Nanobody edits against an Acinetobacter type 1 fimbrial protein

A tryptophan following a proline and a pair of glycines was the most distinctive residue of this site on a type 1 fimbrial protein from an unclassified Acinetobacter. The binder was a nanobody. All structures and outcomes here were computed, so they are plausible predictions that no measurement has checked.

Target sequence: MAQNIAFKGIHLSPISATDLDESDKTLLINKATGASVKHPVFIQISTPGGWNIVDLSAPWDTQARSIVYGTSNVARVGFRVSYFSKTGIVDAQDATARVNYTLHYN

Starting nanobody: QVQLVESGGGLVQAGGSLRLSCAASRSIDNIVLMGWYRQAPGKQRELVADIFMYGETDYADSVKGRFTIARDNAKNTAYLQMNSLKPEDTAVYYCNAIIDGREPQHLWGQGTQVTVSS

Here is the predicted structure of the unmutated complex.
Amino acid sequence: MAQNIAFKGIHLSPISATDLDESDKTLLINKATGASVKHPVFIQISTPGGWNIVDLSAPWDTQARSIVYGTSNVARVGFRVSYFSKTGIVDAQDATARVNYTLHYN
Amino acid sequence: QVQLVESGGGLVQAGGSLRLSCAASRSIDNIVLMGWYRQAPGKQRELVADIFMYGETDYADSVKGRFTIARDNAKNTAYLQMNSLKPEDTAVYYCNAIIDGREPQHLWGQGTQVTVSS
């Protein structure tokens, strides 16, 4: 019998330690040149409905994962990307963040 | 407990049309994806169409231009308009939904038969 390989999902991780907020590992630091110093927005990733926030420091086994759907030939997984404000004040600013991803199979 | 209630299947002549409906049994606001898969005898289940909560749609190549998926969020209902039906469209059509929540769920309807006669 040929080996069956099934896509299980996507693991998200920081590209470097400086991409994550020091105290809240669900927050990607805004790396845009125009980011606000006093009231920066952060970028946060969750499952598509926003219910399960991704801890970017978590290993595959414990990280929140989106449901994989689709056919045997095409697998899909979705994420929501949201802005987060620690201060509750949002200045006008550009927003850019980056994250590494890894595909996981059985 | 949320269930998906399907309707609209049946027998139709080639070239005809059918409209499938799929409604959530309770009002909920976190259905992130609704859609249909189909399975003909002896074949694998395949995606027909789906629609994301933000309006993005996707279609199998075999149905593009003939089928249209739409979603009425107020009724928690998706509709699949199937035009220009062919005998190759004969299958059991399964509604599905993905609900995001504390424990995300992938729900399936019981299936409805669509038969297209030549």
């Amino acid at each position: 019998m040929a080996q069956n390989i099934a896509f299980k999902g996507i693991h998200l991780s920081p590209i470097s330690a400086t991409d994550l907020d020091e105290s809240d590992k669900t927050l990607l630091i805004n790396k845009a040149t125009g980011a606000s110093v006093k009231h920066p927005v952060f970028i946060q990733i969750s499952t598509p409905g926003g219910w399960n926030i991704v801890d970017l420091s978590a290993p595959w086994d414990t990280q929140a994962r989106s449901i994989v759907y689709g056919t045997s030939n095409v697998a899909r997984v979705g994420f929501r990307v949201s802005y987060f404000s620690k201060t509750g004040i949002v200045d006008a600013q550009d927003a850019t963040a980056r994250v590494n991803y890894t595909l996981h199979y059985n | 407990q949320v269930q998906l209630v399907e309707s609209g299947g049946g027998l139709v002549q080639a070239g005809g049309s059918l409209r499938l409906s799929c409604a959530a049994s309770r009002s909920i606001d976190n259905i992130v994806l609704m859609g249909w898969y189909r399975q003909a005898p002896g074949k694998q289940r395949e995606l027909v169409a789906d629609i994301f909560m933000y309006g993005e749609t996707d279609y199998a190549d075999s149905v593009k231009g003939r089928f249209t998926i739409a979603r009425d969020n107020a009724k928690n209902t998706a509709y699949l308009q199937m035009n220009s039906l062919k005998p190759e469209d004969t299958a059991v059509y399964y509604c599905n939904a993905i609900i995001d929540g504390r424990e995300p769920q992938h729900l399936w309807g019981q299936g409805t038969q669509v038969t297209v006669s030549s």

Numbering runs sequentially along each chain, with no antibody scheme. Initially, the binder's CDR3 met the target loop containing Trp51, while CDR2 reached the target's Arg76 and Arg80. Each mutant was made from, and compared with, the best design so far, called the template.

1. Predicted affinity after F52A, E56D and D58P in CDR2 stood above the starting design's, making this mutant the template. Ala52 gave up the phenylalanine's contact with the target's Pro48, and neither acid at binder position 56 held a steady contact. Pro58 still lay against the target's Arg76, without the aspartate's salt bridge. The binder's Asp100 also lost its hydrogen bond to target Asn52. These losses did not explain the gain, and no single edit could be credited.

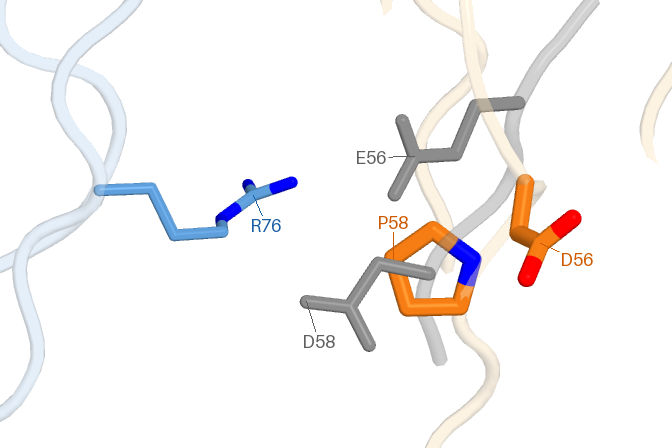
D58P and E56D near the target's Arg76, with old side chains gray, new ones orange and target residues blue. Here and below, any dashes link polar atoms that lie close in one sampled model; the discussion ignores those that don't recur across predictions.

2. Introducing G101N in CDR3 left predicted binding about the same, and the template stayed. Asparagine kept the glycine's backbone hydrogen bond to the target's Asn52 and added contact with Trp51, to no evident benefit.

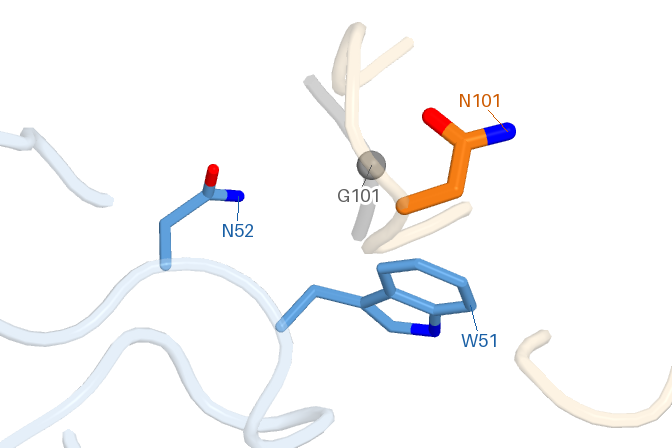
G101N with the target's Trp51 and Asn52.

3. The I98F mutant, edited in CDR3, underperformed the template in the predictions. Isoleucine had rested on the target's Ile67 and Tyr69. Phenylalanine could not be placed reliably, so a poor fit for its larger ring was only a guess.

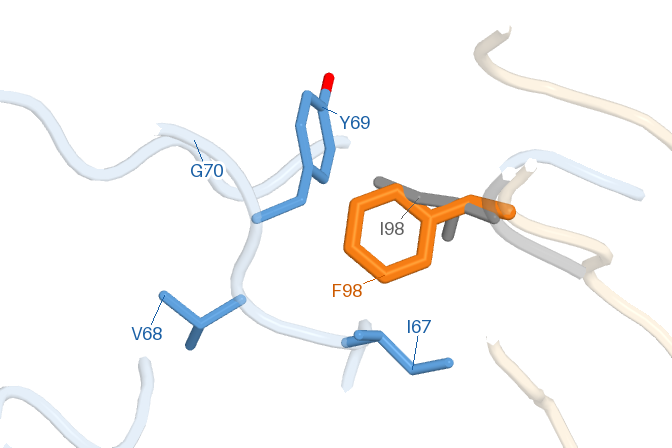
I98F with the target's Ile67, Tyr69 and Gly70.

4. Modelled affinity after V32M in CDR1 fell below the template's. Both side chains touched the target's Pro48, so the contacts offered no explanation, though a flexible methionine generally costs more to hold still than valine.

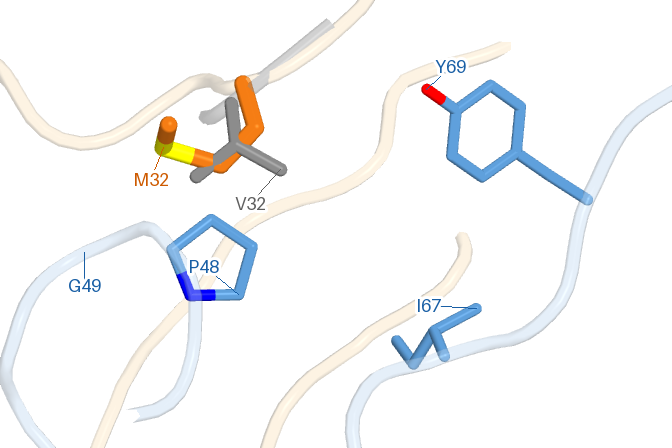
V32M with the target's Pro48, Gly49, Ile67 and Tyr69.

5. Introducing D100Y in CDR3 sharply lowered predicted binding. Aspartate had hydrogen-bonded to the target's Thr47 and the backbone of Gly49, Gly50 and Trp51. Tyrosine gave no dependable binding geometry. Backbone amides in a turn can cradle a carboxylate, which a bulky phenol probably could not imitate.

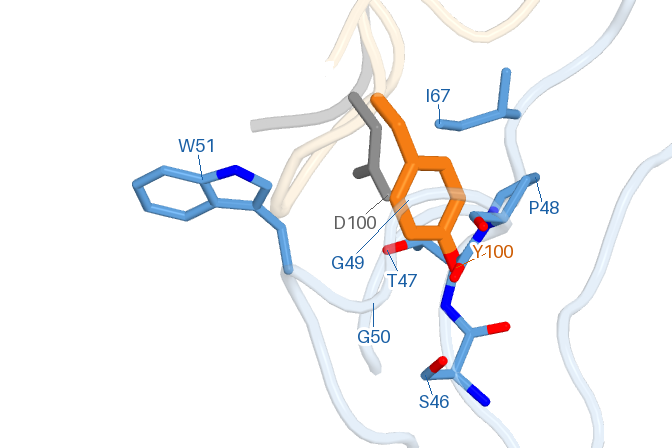
D100Y, laid onto the earlier design's pose, with the target loop from Ser46 to Trp51.

6. The D50Q mutant, edited in CDR2, outperformed the template in the model and replaced it. Aspartate's salt bridge with the target's Arg76 gave way to a glutamine lying against Tyr69 and hydrogen-bonding to the Gly70 backbone. The binder's Leu33, Ala52 and Met53 gained contacts with target Ile67, Tyr69 and Gly49, respectively, while its Ile98 left Tyr69 and its Asp100 stopped packing against Thr47. The neutral amide apparently allowed a better overall fit.

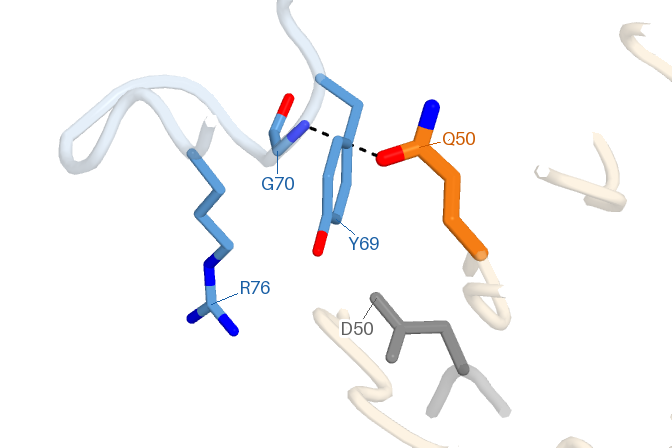
D50Q with the target's Tyr69, Gly70 and Arg76.

7. Computed affinity after Q50F dropped below that of the new template. Phenylalanine still touched the target's Tyr69 but could not hydrogen-bond to Gly70, and the neighboring contacts largely reverted to their earlier arrangement. This suggested that glutamine's polar tip mattered.

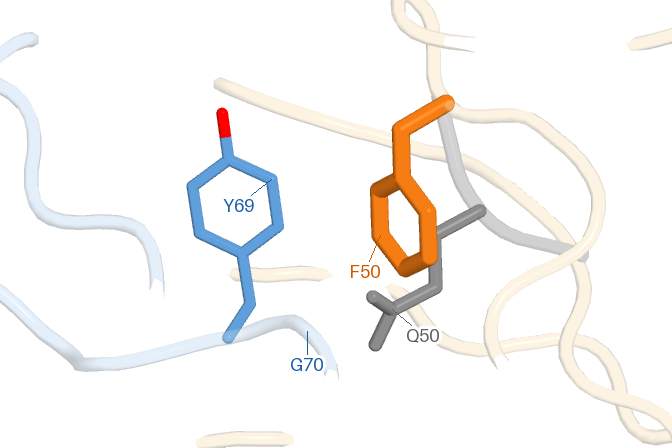
Q50F with the target's Tyr69 and Gly70.

8. Introducing P58G in CDR2 greatly weakened predicted binding. In this template, proline sat against the target's Tyr69, Gly70 and Arg76, whereas the glycine mutant had no trustworthy pose. Losing the ring plausibly removed both packing surface and backbone rigidity.

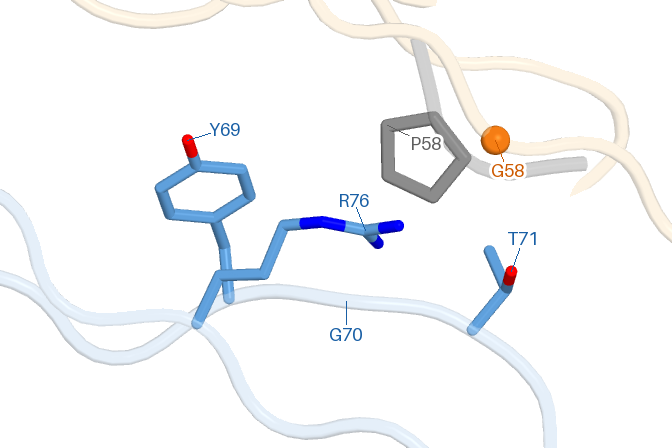
P58G with the target's Tyr69, Gly70, Thr71 and Arg76.

9. Together, Q50L, D56P and G101S left the mutant far behind the template in the predictions. Leu50 retained contact with the target's Tyr69 but lost the hydrogen bond to Gly70. The template's Asp56 had by now acquired a hydrogen bond to Tyr69 and a salt bridge with Arg76, and proline kept neither. Ser101 preserved the backbone bond to target Asn52. The nanobody also shifted. The lost polar contacts were likely culprits, though the edits could not be separated.

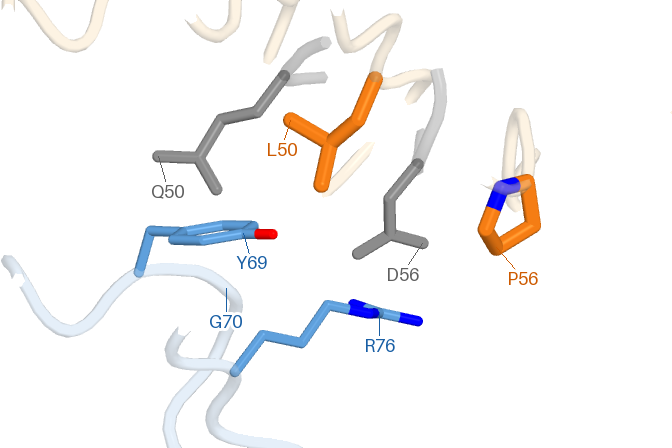
Q50L and D56P with the target's Tyr69, Gly70 and Arg76.

10. Predicted affinity after P58D was below the template's. Restoring aspartate recovered a salt bridge with the target's Arg76 and added contact with Thr71, but gave up proline's packing on Tyr69 and Gly70. Among other rearrangements, the binder's Tyr54 lost its hydrogen bond to target Arg80. Shape seemed to count for more than charge here.

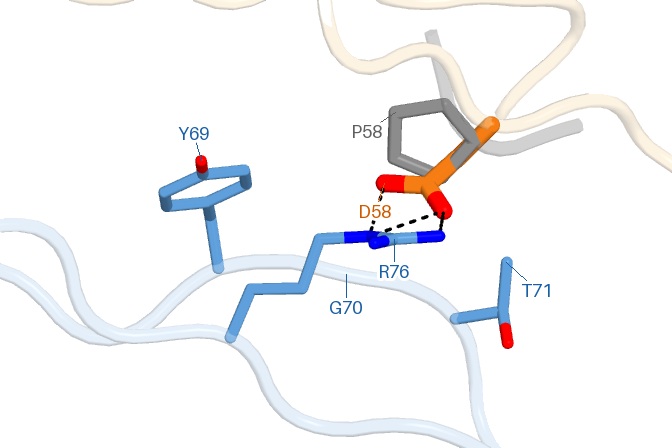
P58D with the target's Tyr69, Gly70, Thr71 and Arg76.

11. Introducing N30F and V32L in CDR1 with Y54E in CDR2 lowered modelled binding. Binder residue 30 moved from the target's Trp51 to Pro48 and Gly49, and Leu32 reached Tyr69 as well as Pro48. Glu54 traded tyrosine's hydrogen bonds with target Arg80 and the Pro48 backbone for one with Tyr69 and a salt bridge with Arg76. The whole binder shifted, leaving individual blame unclear.

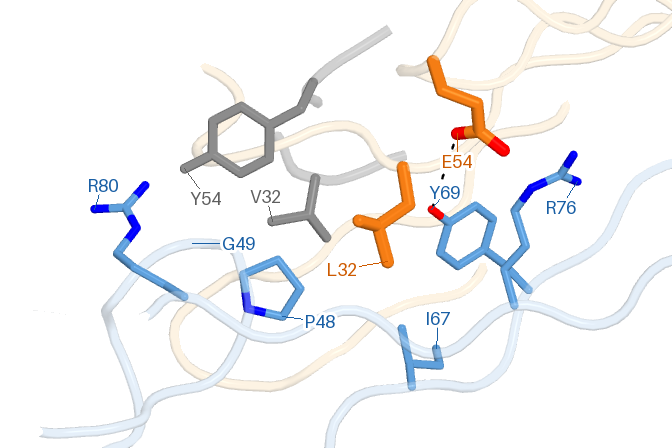
V32L and Y54E with the target's Pro48, Tyr69, Arg76 and Arg80.

12. The D56E mutant was predicted to underperform the template by a wide margin. Glutamate kept the salt bridge with the target's Arg76 but lost both the hydrogen bond and the packing with Tyr69. Farther away, the binder's Asp100 lost its bonds to the backbone of target Gly50 and Trp51. The longer side chain may have unsettled the fit across the site.

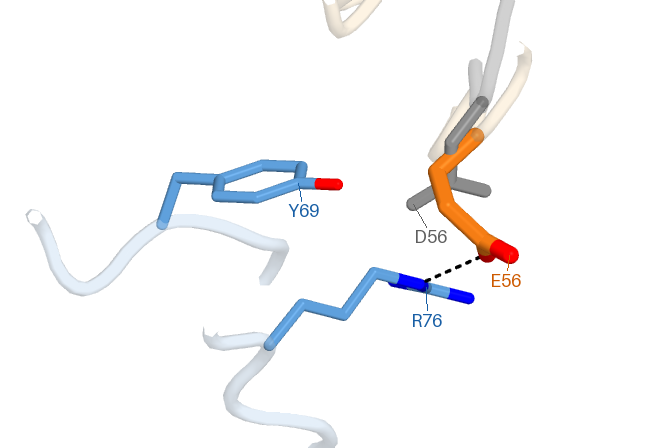
D56E with the target's Tyr69 and Arg76.

13. Computed affinity after D100E rose above the template's, and the edit was carried forward. Glutamate preserved the hydrogen bonds to the target's Thr47 and the backbone of Gly49, Gly50 and Trp51, while adding packing against Thr47 and Pro48. The extra methylene presumably filled the loop better without sacrificing the carboxylate's partners.

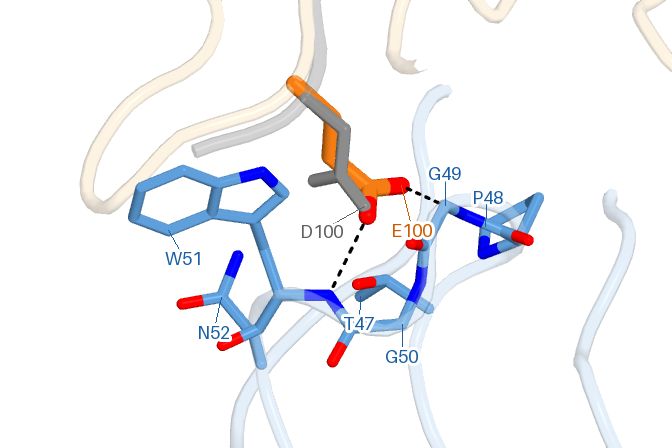
D100E with the target loop from Thr47 to Asn52.

14. Introducing Y54R, D56F and P58E in CDR2 cut predicted binding severely. Arg54 replaced tyrosine's hydrogen bonds with a positive charge close to the target's Arg80. Phe56 only grazed Tyr69 and lost the salt bridge with Arg76. Glu58 formed its own bridge to that arginine but left Tyr69. Charge repulsion and the missing aspartate could both have contributed.

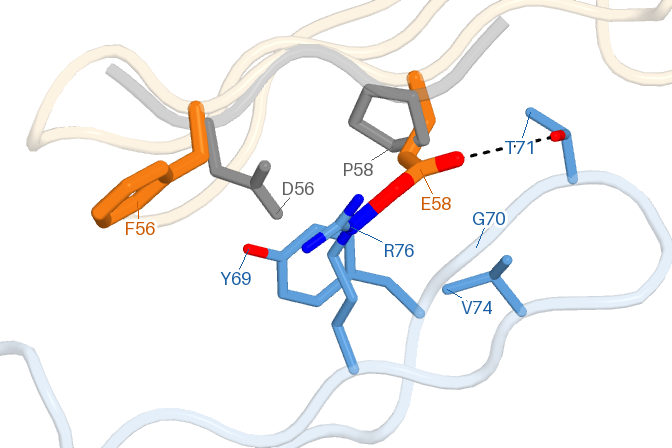
P58E and D56F with the target's Tyr69, Gly70, Thr71 and Arg76.

15. The mutant carrying V32L alone trailed the template in the model. Leucine kept valine's contact with the target's Pro48 and added one with Ile67, so the contacts did not account for the decline. As with methionine, a larger side chain seemed less suitable than valine.

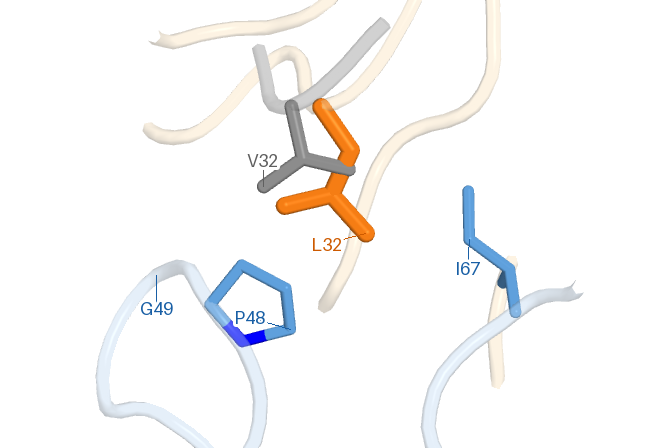
V32L with the target's Pro48, Gly49 and Ile67.

16. Expected affinity after N30W, Q50S and R102N stood far below the template's. The binder's Asn30 and Arg102 had only brushed the target's Trp51 region, whereas Gln50 had engaged Tyr69 and Gly70. Serine may have been too short to do likewise, but with no reliable pose and the edits combined, the cause remained uncertain.

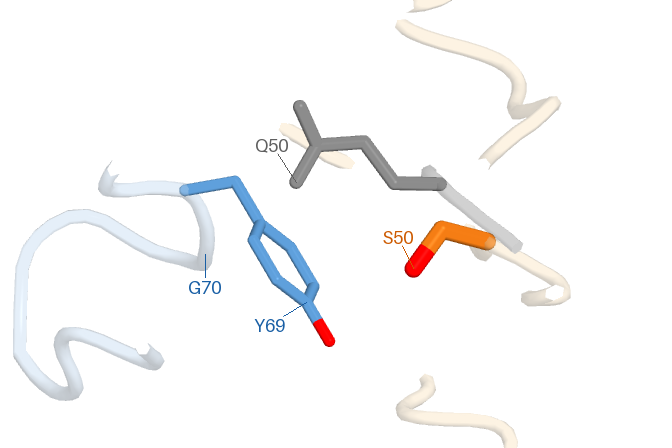
Q50S with the target's Tyr69 and Gly70.

17. Introducing D56Q reduced predicted binding. Glutamine still touched the target's Tyr69 but lost the hydrogen bond to it, and the salt bridge with Arg76 became a hydrogen bond. The binder's Pro58 also lost contact with Arg76. Since glutamate had fared even worse despite its charge, aspartate's short reach probably mattered.

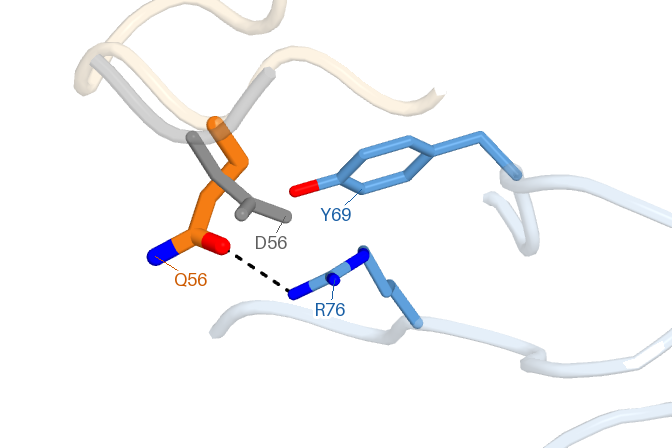
D56Q with the target's Tyr69 and Arg76.

The best design overall was mutant 13, carrying D50Q, F52A, E56D, D58P and D100E. It was predicted to bind far better than the starting nanobody, with moderate confidence in the modelled interface.

Final nanobody: QVQLVESGGGLVQAGGSLRLSCAASRSIDNIVLMGWYRQAPGKQRELVAQIAMYGDTPYADSVKGRFTIARDNAKNTAYLQMNSLKPEDTAVYYCNAIIEGREPQHLWGQGTQVTVSS

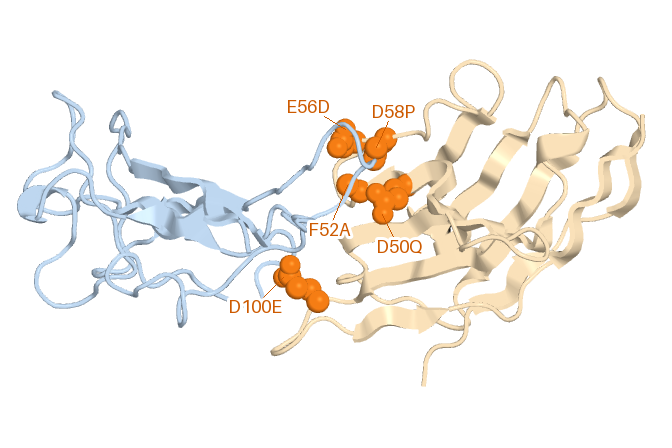
The whole final complex, with the target pale blue, the binder pale orange and side chains that differ from the start as orange spheres.

For this target, the predictions favored a carboxylate at binder position 100, glutamate over aspartate, nestled in the target loop from Thr47 to Trp51. Around the target's Tyr69, Gly70 and Arg76, they favored a neutral amide at binder position 50, a short acid at 56 and a rigid proline at 58. The binder's compact Val32 suited target Pro48, and its Ile98 suited Ile67. The binder's Tyr54 bridged the target's Pro48 backbone and Arg80, although it was never edited alone.

The predictions disfavored aromatic rings at binder positions 50, 98 and 100, longer side chains at 32 and 56, glycine at 58 and, less certainly, a positive charge facing the target's Arg80. They also argued against chasing salt bridges to the target's Arg76 from binder positions 50 or 58, where packing against Tyr69 and Gly70 appeared more valuable.